# Mutating a minibinder against a thiazole biosynthesis protein

The target was the 4-methyl-5(B-hydroxyethyl)-thiazole monophosphate biosynthesis protein from Eubacteriales, or possibly one domain of it.

Target sequence: MAKVAVFIADGSEEVEAITPVDLLRRAKVDVDVVSVMDSLEISASRDVKITADKLIGEINFDDYDLLVLPGGVRGTNNLNACEVLKKQLVRFNDQGKGIAAICAAPTVFAGLGLLNGKTSTCNPGFWEELRANGADVIEDSKVVVNGNIITSQAMGTSVDFGLELVGYLCGEEEKESLRKNIRFGAI

Starting binder: RSRRLKNFTEEERKEIFKVVFERVAESFPEALEYGDFEDENFTEEDEEAALLRMVKSELKRYLRNN

Here is the predicted structure of the unmutated complex.
């Protein structure tokens, strides 16, 4: 059974964080919500209070198949300040294990050099930052999959992003079944 | 990669900073428009961190290309 860590910080975008958790858990994926702060209690970007499952110091990264970073500029700043997380992102990428980010959060991958020569996307406000780090930015896709690296644009593409994570871990048939079940794109 | 700023002449460093800051200034309006900079808990330090990341990225681009 696949296992995922969804990281969260003060100022993380609520919808971008929770939507992957919801969709992955609907697909029977084991998901930990992991705080990079010194508390399980997170105040998200619009003051939604979220209690994480674990602190980052309590997890073993070898248990996970996929690491997921939500956006929010303040949340992304807090994720980028976490050296433990950044070292593991590099390690996961070196091992061909999944790393995913949405909105401002792909800038963390870019700053680590992980997007150099790779197709990817992010919030439009930071497309040029990705390009400055060597990324091949795709502006007209809601989600970009490049091998083990999955990136998406914004709160409004959160469902697309979460469904793509299900597809990555569980296969296209499971992704499509879930899409239909949650009525995404029905109307 | 080993292109330390201390290894440039003063005139070269001035040109580097000029180009880097111009590129950041050109990008910043889009960051303001689309990147969520306006929540009530967003501080000057948060804005500064985002700007420093943009500056760092443009400096890396400059050094890679020159």

All structures and outcomes here were computed by a model and remain unverified by experiment.

## Lys41 and Met42

The binder's loop received lysine in place of Asn41, which hydrogen-bonded to target Asp47, and methionine in place of Phe42, which packed against target Val73 and Arg74. Together they greatly improved predicted binding, and this variant became the reference.

Met42 kept the packing. Lys41 formed a salt bridge with target Asp47, hydrogen-bonded to Ser43 and lay against Arg74, although near the like-charged Lys49. Binder Glu40 also no longer sat close to Asp47, so better charge matching plausibly helped.

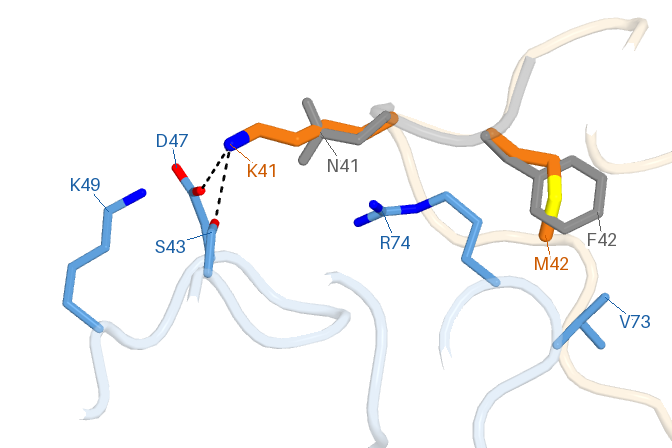
Lys41 and Met42 with target Ser43, Asp47, Lys49, Val73 and Arg74; old side chains are gray, new ones orange and target residues blue. Dashes in these pictures mark polar contacts in a single prediction; the text follows the consensus of the predictions, so the two can differ.

## Leu37 and Phe64

Leucine went in place of loop residue Phe37, which rested on target Val73 and Phe126, and phenylalanine in place of Arg64, which hydrogen-bonded from helix 2 to the target's Ala132 backbone. The prediction was a large regression from the reference.

Neither newcomer held a steady contact. Leucine may have been too small to span the hydrophobic patch, and phenylalanine's side chain cannot donate a hydrogen bond.

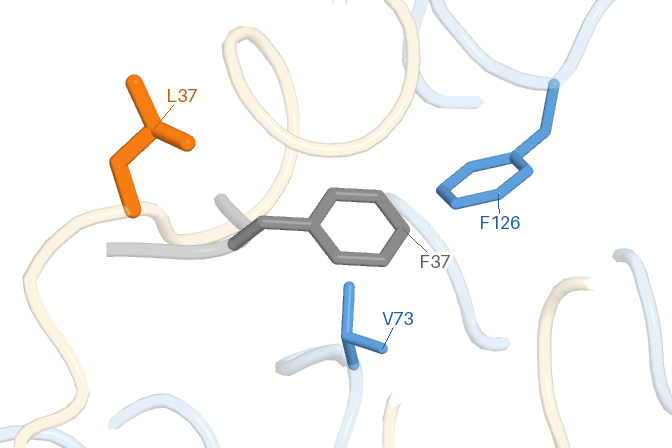
Leucine in place of Phe37, with target Val73 and Phe126.

## Tyr37, Met38 and Lys50

This variant had tyrosine in place of Phe37, methionine in place of Glu38, which grazed target Arg46, and lysine in place of Ala50, on helix 2 at the edge of target Asn77. With these applied, contact with the target was expected to weaken sharply.

No reliable pose emerged. An added hydroxyl may have suited the nonpolar Val73 and Phe126 patch poorly, but the mutations could not be separated.

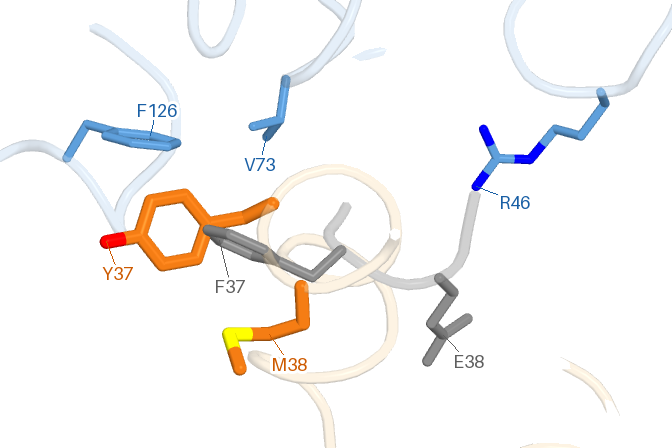
Tyr37 and Met38 with target Arg46, Val73 and Phe126.

## Gln34 and Ala57

Helix 1 took glutamine in place of Tyr34, which packed on target Pro124 and made a backbone hydrogen bond to Asn123. Helix 2 took alanine in place of Ser57, a hydrogen-bond partner of target Asn133. The variant was predicted to bind better and became the reference.

Gln34 kept the backbone bond, Ala57 only brushed the target, and binder Met54 settled against target Glu129. The contacts did not clearly explain the gain, though alanine may have stabilized the helix.

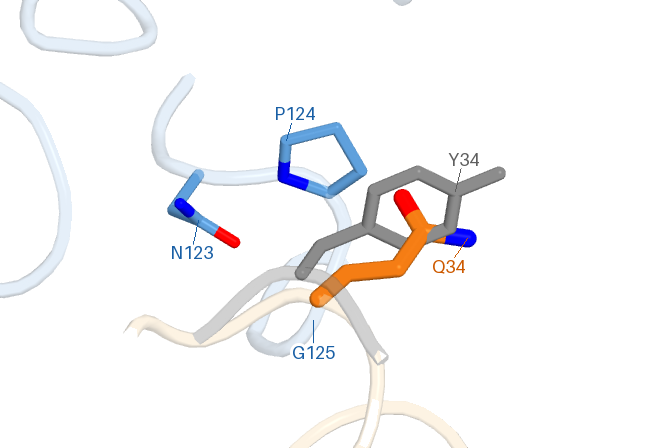
Glutamine in place of Tyr34, with target Asn123, Pro124 and Gly125.

## Phe30, Asn46 and Arg60

Phenylalanine stood in place of Glu30, on helix 1 near target Gly125. Helix 2 had asparagine in place of Asp46, which contacted target Arg74 and Asn77, and arginine in place of Lys60, which bonded to the target's Gly111 backbone. The set greatly weakened predicted binding.

Yet Phe30 packed on target Pro124 and Gly125, while Asn46 and Arg60 added hydrogen bonds to target Asn77 and Asn133, respectively. Losing negative charge beside Arg74 may have outweighed these additions.

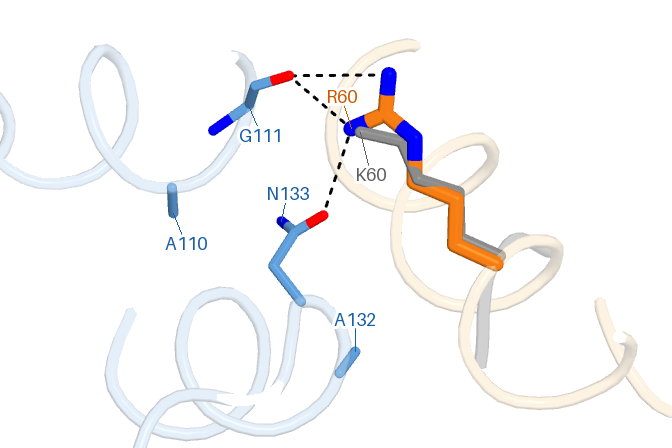
Arginine in place of Lys60, with target Ala110, Gly111, Ala132 and Asn133.

## Gln23, Glu34 and Leu49

The mutations were glutamine in place of Arg23, salt-bridged from helix 1 to target Glu128; glutamate in place of Gln34, beside target Asn123; and leucine in place of Ala49, on helix 2 close to target Asn77. The modelled result fell far below the reference.

The binder could not be placed with confidence. Losing the salt bridge or crowding Asn77 might have contributed.

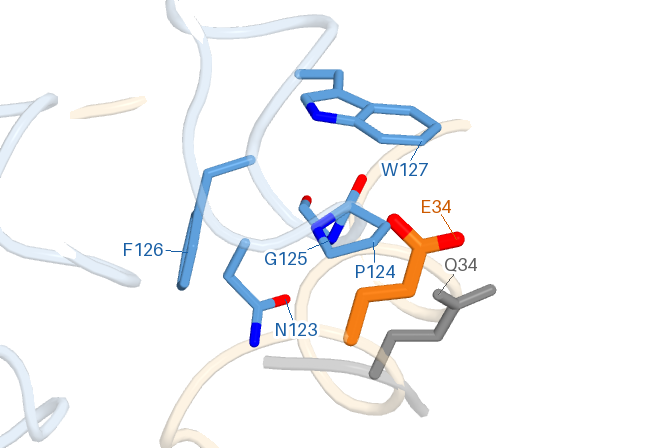
Glutamate in place of Gln34, overlaid on the reference pose with target Asn123 to Trp127.

## Ile35 and Trp46

Isoleucine went in place of loop residue Gly35, which skimmed target Val73, Asn123 and Phe126, and tryptophan in place of Asp46, against target Arg74. Contact with the target was expected to weaken greatly.

The pose became uncertain. Both side chains added bulk where room was probably scarce.

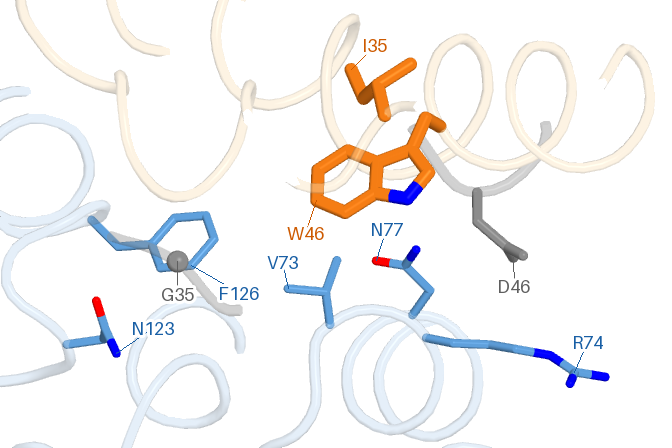
Ile35 and Trp46 with target Val73, Arg74, Asn77, Asn123 and Phe126.

## Asn46 and Leu64

Here asparagine in place of Asp46, next to target Arg74, accompanied leucine in place of Arg64, the partner of the target's Ala132 backbone. This variant was predicted to bind far worse.

It had no dependable pose. Asparagine is nearly aspartate's size, so any harm at position 46 more likely came from charge, while leucine gave up a hydrogen bond.

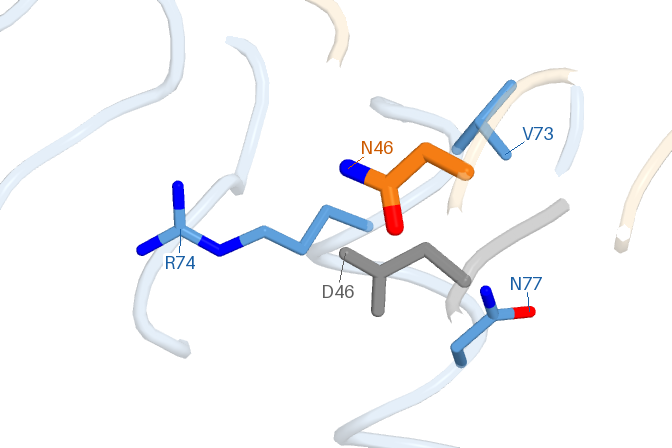
Asparagine in place of Asp46, with target Val73, Arg74 and Asn77.

## Asn39 and Leu60

The binder carried asparagine in place of loop residue Asp39, which touched target Ser45 and formed a salt bridge with Arg74, and leucine in place of Lys60, bonded to the target's Gly111 backbone. The pair severely weakened predicted binding.

No arrangement was convincing, perhaps because neither replacement could reproduce the charged interaction it removed.

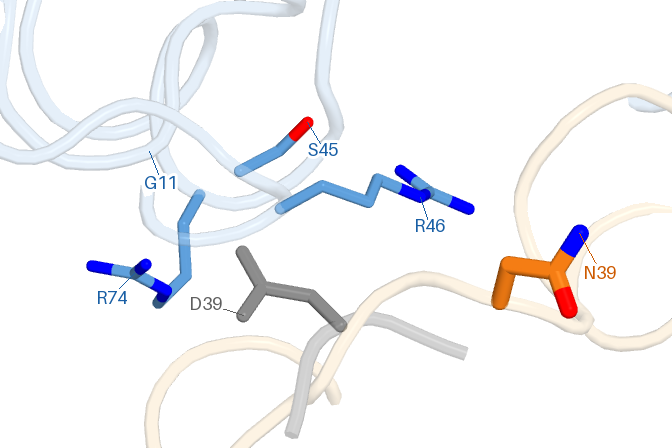
Asparagine in place of Asp39, overlaid on the reference pose with target Ser45, Arg46 and Arg74.

## Glu36, Leu37 and Met53

The loop took glutamate in place of Asp36, salt-bridged to target Arg46, and leucine in place of Phe37, on target Val73 and Phe126. Helix 2 took methionine in place of Arg53, which hydrogen-bonded to target Asn77 and Thr107 and paired with Glu129. A large regression was predicted.

The model found no trustworthy pose. Methionine offers length without arginine's charge or hydrogen-bond donors, a likely handicap in this polar site.

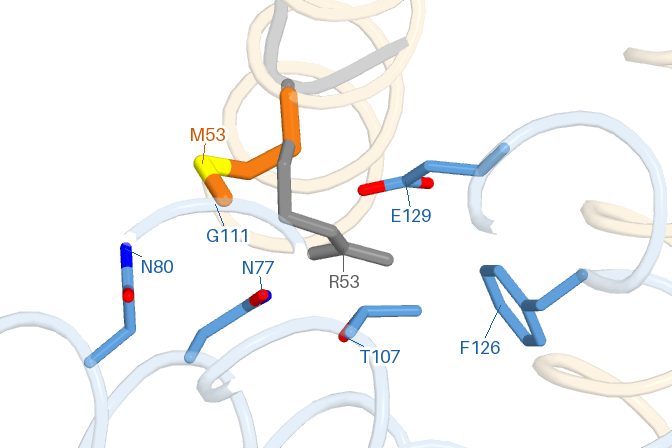
Methionine in place of Arg53, with target Asn77, Thr107 and Glu129.

## Tyr37 and Gln53

Tyrosine in place of Phe37, at the target's hydrophobic patch, was combined with glutamine in place of Arg53, at its polar site around Glu129. Contact was expected to weaken considerably.

Tyr37 made no lasting contact, and Gln53 merely grazed target Asn80 and Glu129. Polarity alone apparently could not replace arginine's reach and charge.

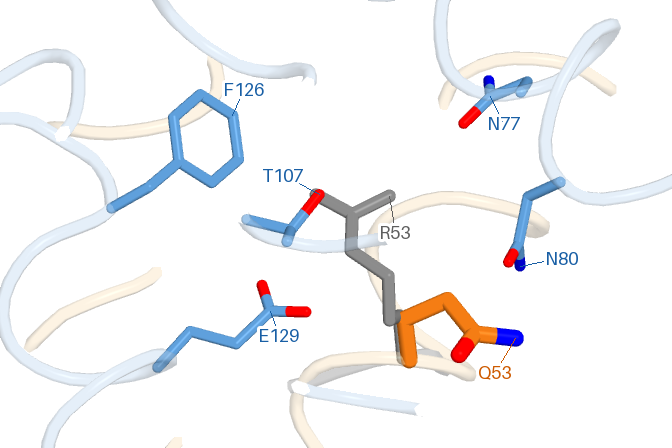
Glutamine in place of Arg53, with target Asn77, Asn80, Thr107 and Glu129.

## Phe34 and Asn46

This variant paired phenylalanine in place of Gln34, backbone-bonded to target Asn123, with asparagine in place of Asp46, beside target Arg74. It was expected to bind much worse.

Its placement was unresolved. Asn46 had now appeared in three poor variants, suggesting that the acid mattered, although it was never changed alone.

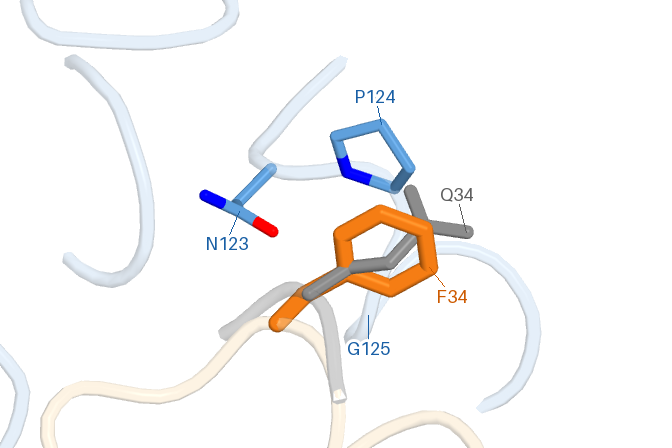
Phenylalanine in place of Gln34, with target Asn123, Pro124 and Gly125.

## Tyr41 and Lys50

Tyrosine went in place of Lys41, the partner of target Asp47 and Ser43, and lysine in place of Ala50, near target Asn77. Predicted binding weakened greatly.

No firm pose remained. Tyrosine could not keep the salt bridge, and lysine may have been too long for position 50.

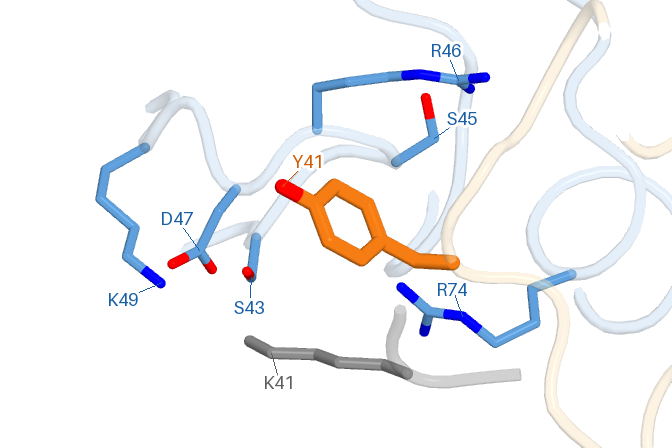
Tyrosine in place of Lys41, overlaid on the reference pose with target Ser43, Asp47, Lys49 and Arg74.

## His23 and His37

Histidine was put in place of Arg23, paired with target Glu128, and in place of Phe37, packed on target Val73 and Phe126. The computed outcome was a steep decline from the reference.

His23 had no steady contact, and His37 made only a backbone hydrogen bond to target Arg46. A smaller, polar ring seemed a poor match for the hydrophobic patch.

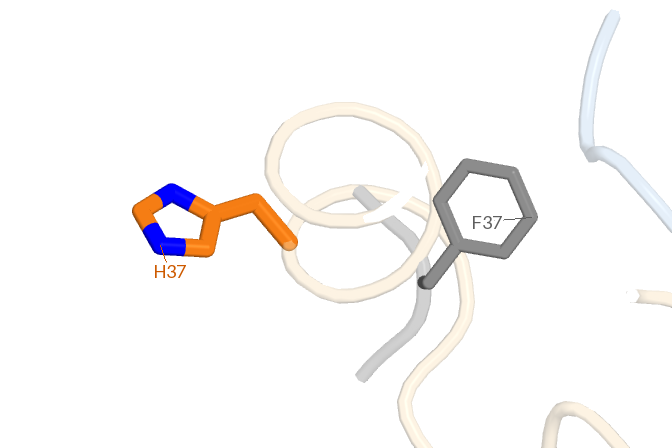
Histidine in place of Phe37, with the reference binder overlaid on the variant's pose.

## Glu35 and Leu39

The loop received glutamate in place of Gly35, close to target Asn123, and leucine in place of Asp39, paired with target Arg74. Contact was expected to weaken drastically.

The model could not settle on a pose. Crowding at position 35 and the missing salt bridge were both plausible causes.

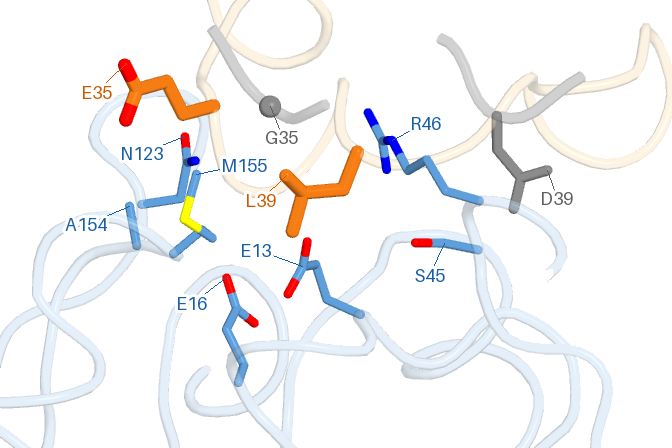
Glu35 and Leu39 overlaid on the reference pose, with target Glu13, Glu16, Ser45, Arg46 and Asn123.

## Lys30, Pro40 and Arg60

The mutations were lysine in place of Glu30, near target Gly125; proline in place of loop residue Glu40, which had no steady contact; and arginine in place of Lys60, bonded to the target's Gly111 backbone. The variant was expected to bind better and became the reference.

Arg60 hydrogen-bonded to target Asn133 instead, while Lys30 and Pro40 touched the target only lightly. Proline may have stiffened the loop, and removing acids may have eased repulsion from target Asp47 and Glu128. Arg60 had also appeared in a poor variant, so its own contribution was unclear.

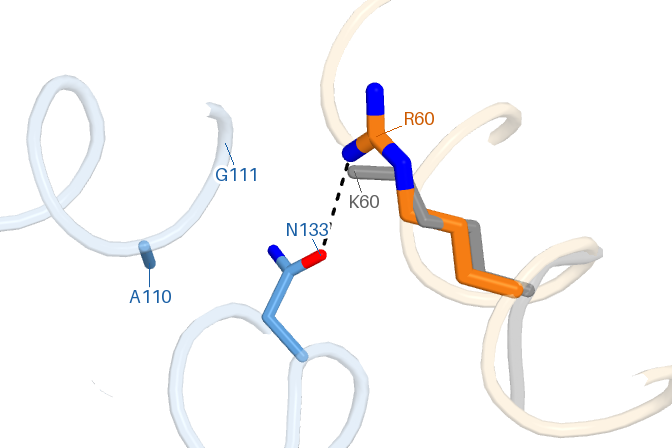
Arginine in place of Lys60, with target Ala110, Gly111 and Asn133.

## Ala24, Glu34 and Ala35

Alanine went in place of Val24, on helix 1 without steady target contact; glutamate in place of Gln34, backbone-bonded to target Asn123; and alanine in place of Gly35, near target Val73. These greatly weakened predicted binding.

Glu34 hydrogen-bonded to Asn123 and Ala35 packed on Val73, but binder Phe37 lost its packing and Asp36 its salt bridge. Even a methyl group at position 35 may have displaced the loop.

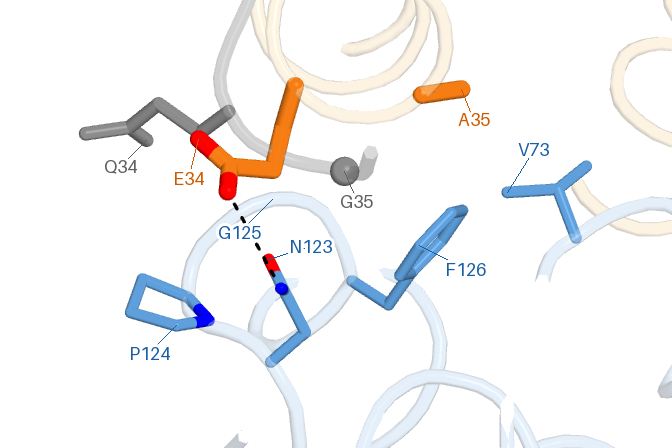
Glu34 and Ala35 with target Val73, Asn123, Gly125 and Phe126.

## What the predictions favor

The best design carried Lys30, Gln34, Pro40, Lys41, Met42, Ala57 and Arg60. It had a confidently modelled interface and was predicted to bind far better than the start.

Final binder: RSRRLKNFTEEERKEIFKVVFERVAESFPKALEQGDFEDPKMTEEDEEAALLRMVKAELRRYLRNN

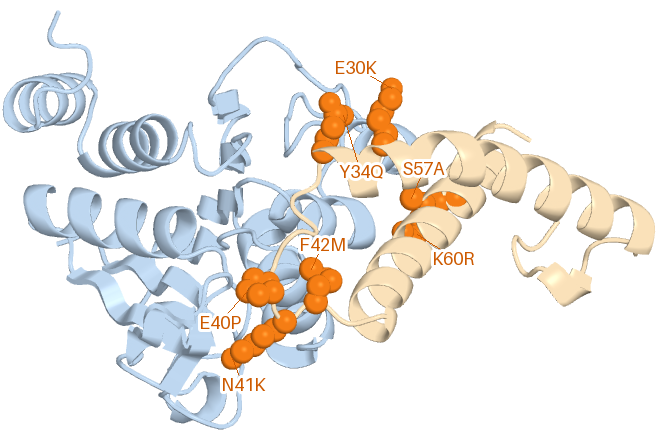
The final complex, with the target pale blue, the binder pale orange and the side chains that differ from the start as orange spheres.

Because mutations always came in groups, single-position preferences were inferences. In the binder's loop, the predictions favored Phe37 on target Val73 and Phe126, Met42 on Val73 and Arg74, and complementary charges: Asp36 for target Arg46, Asp39 for Arg74 and Lys41 for Asp47. Helix 1 contributed the backbone bond from Gln34 to target Asn123.

On helix 2, they favored Asp46 beside target Arg74 and long, basic side chains further along: Arg53 for target Asn77, Thr107 and Glu129, Arg60 for Asn133, Arg61 for Glu128 and Arg64 for the Ala132 backbone.

The changes to avoid were replacing binder Phe37, neutralizing these charged residues or Arg23, and enlarging Gly35, Ala49 or Ala50. New contacts did not assure a better prediction when established interactions were given up.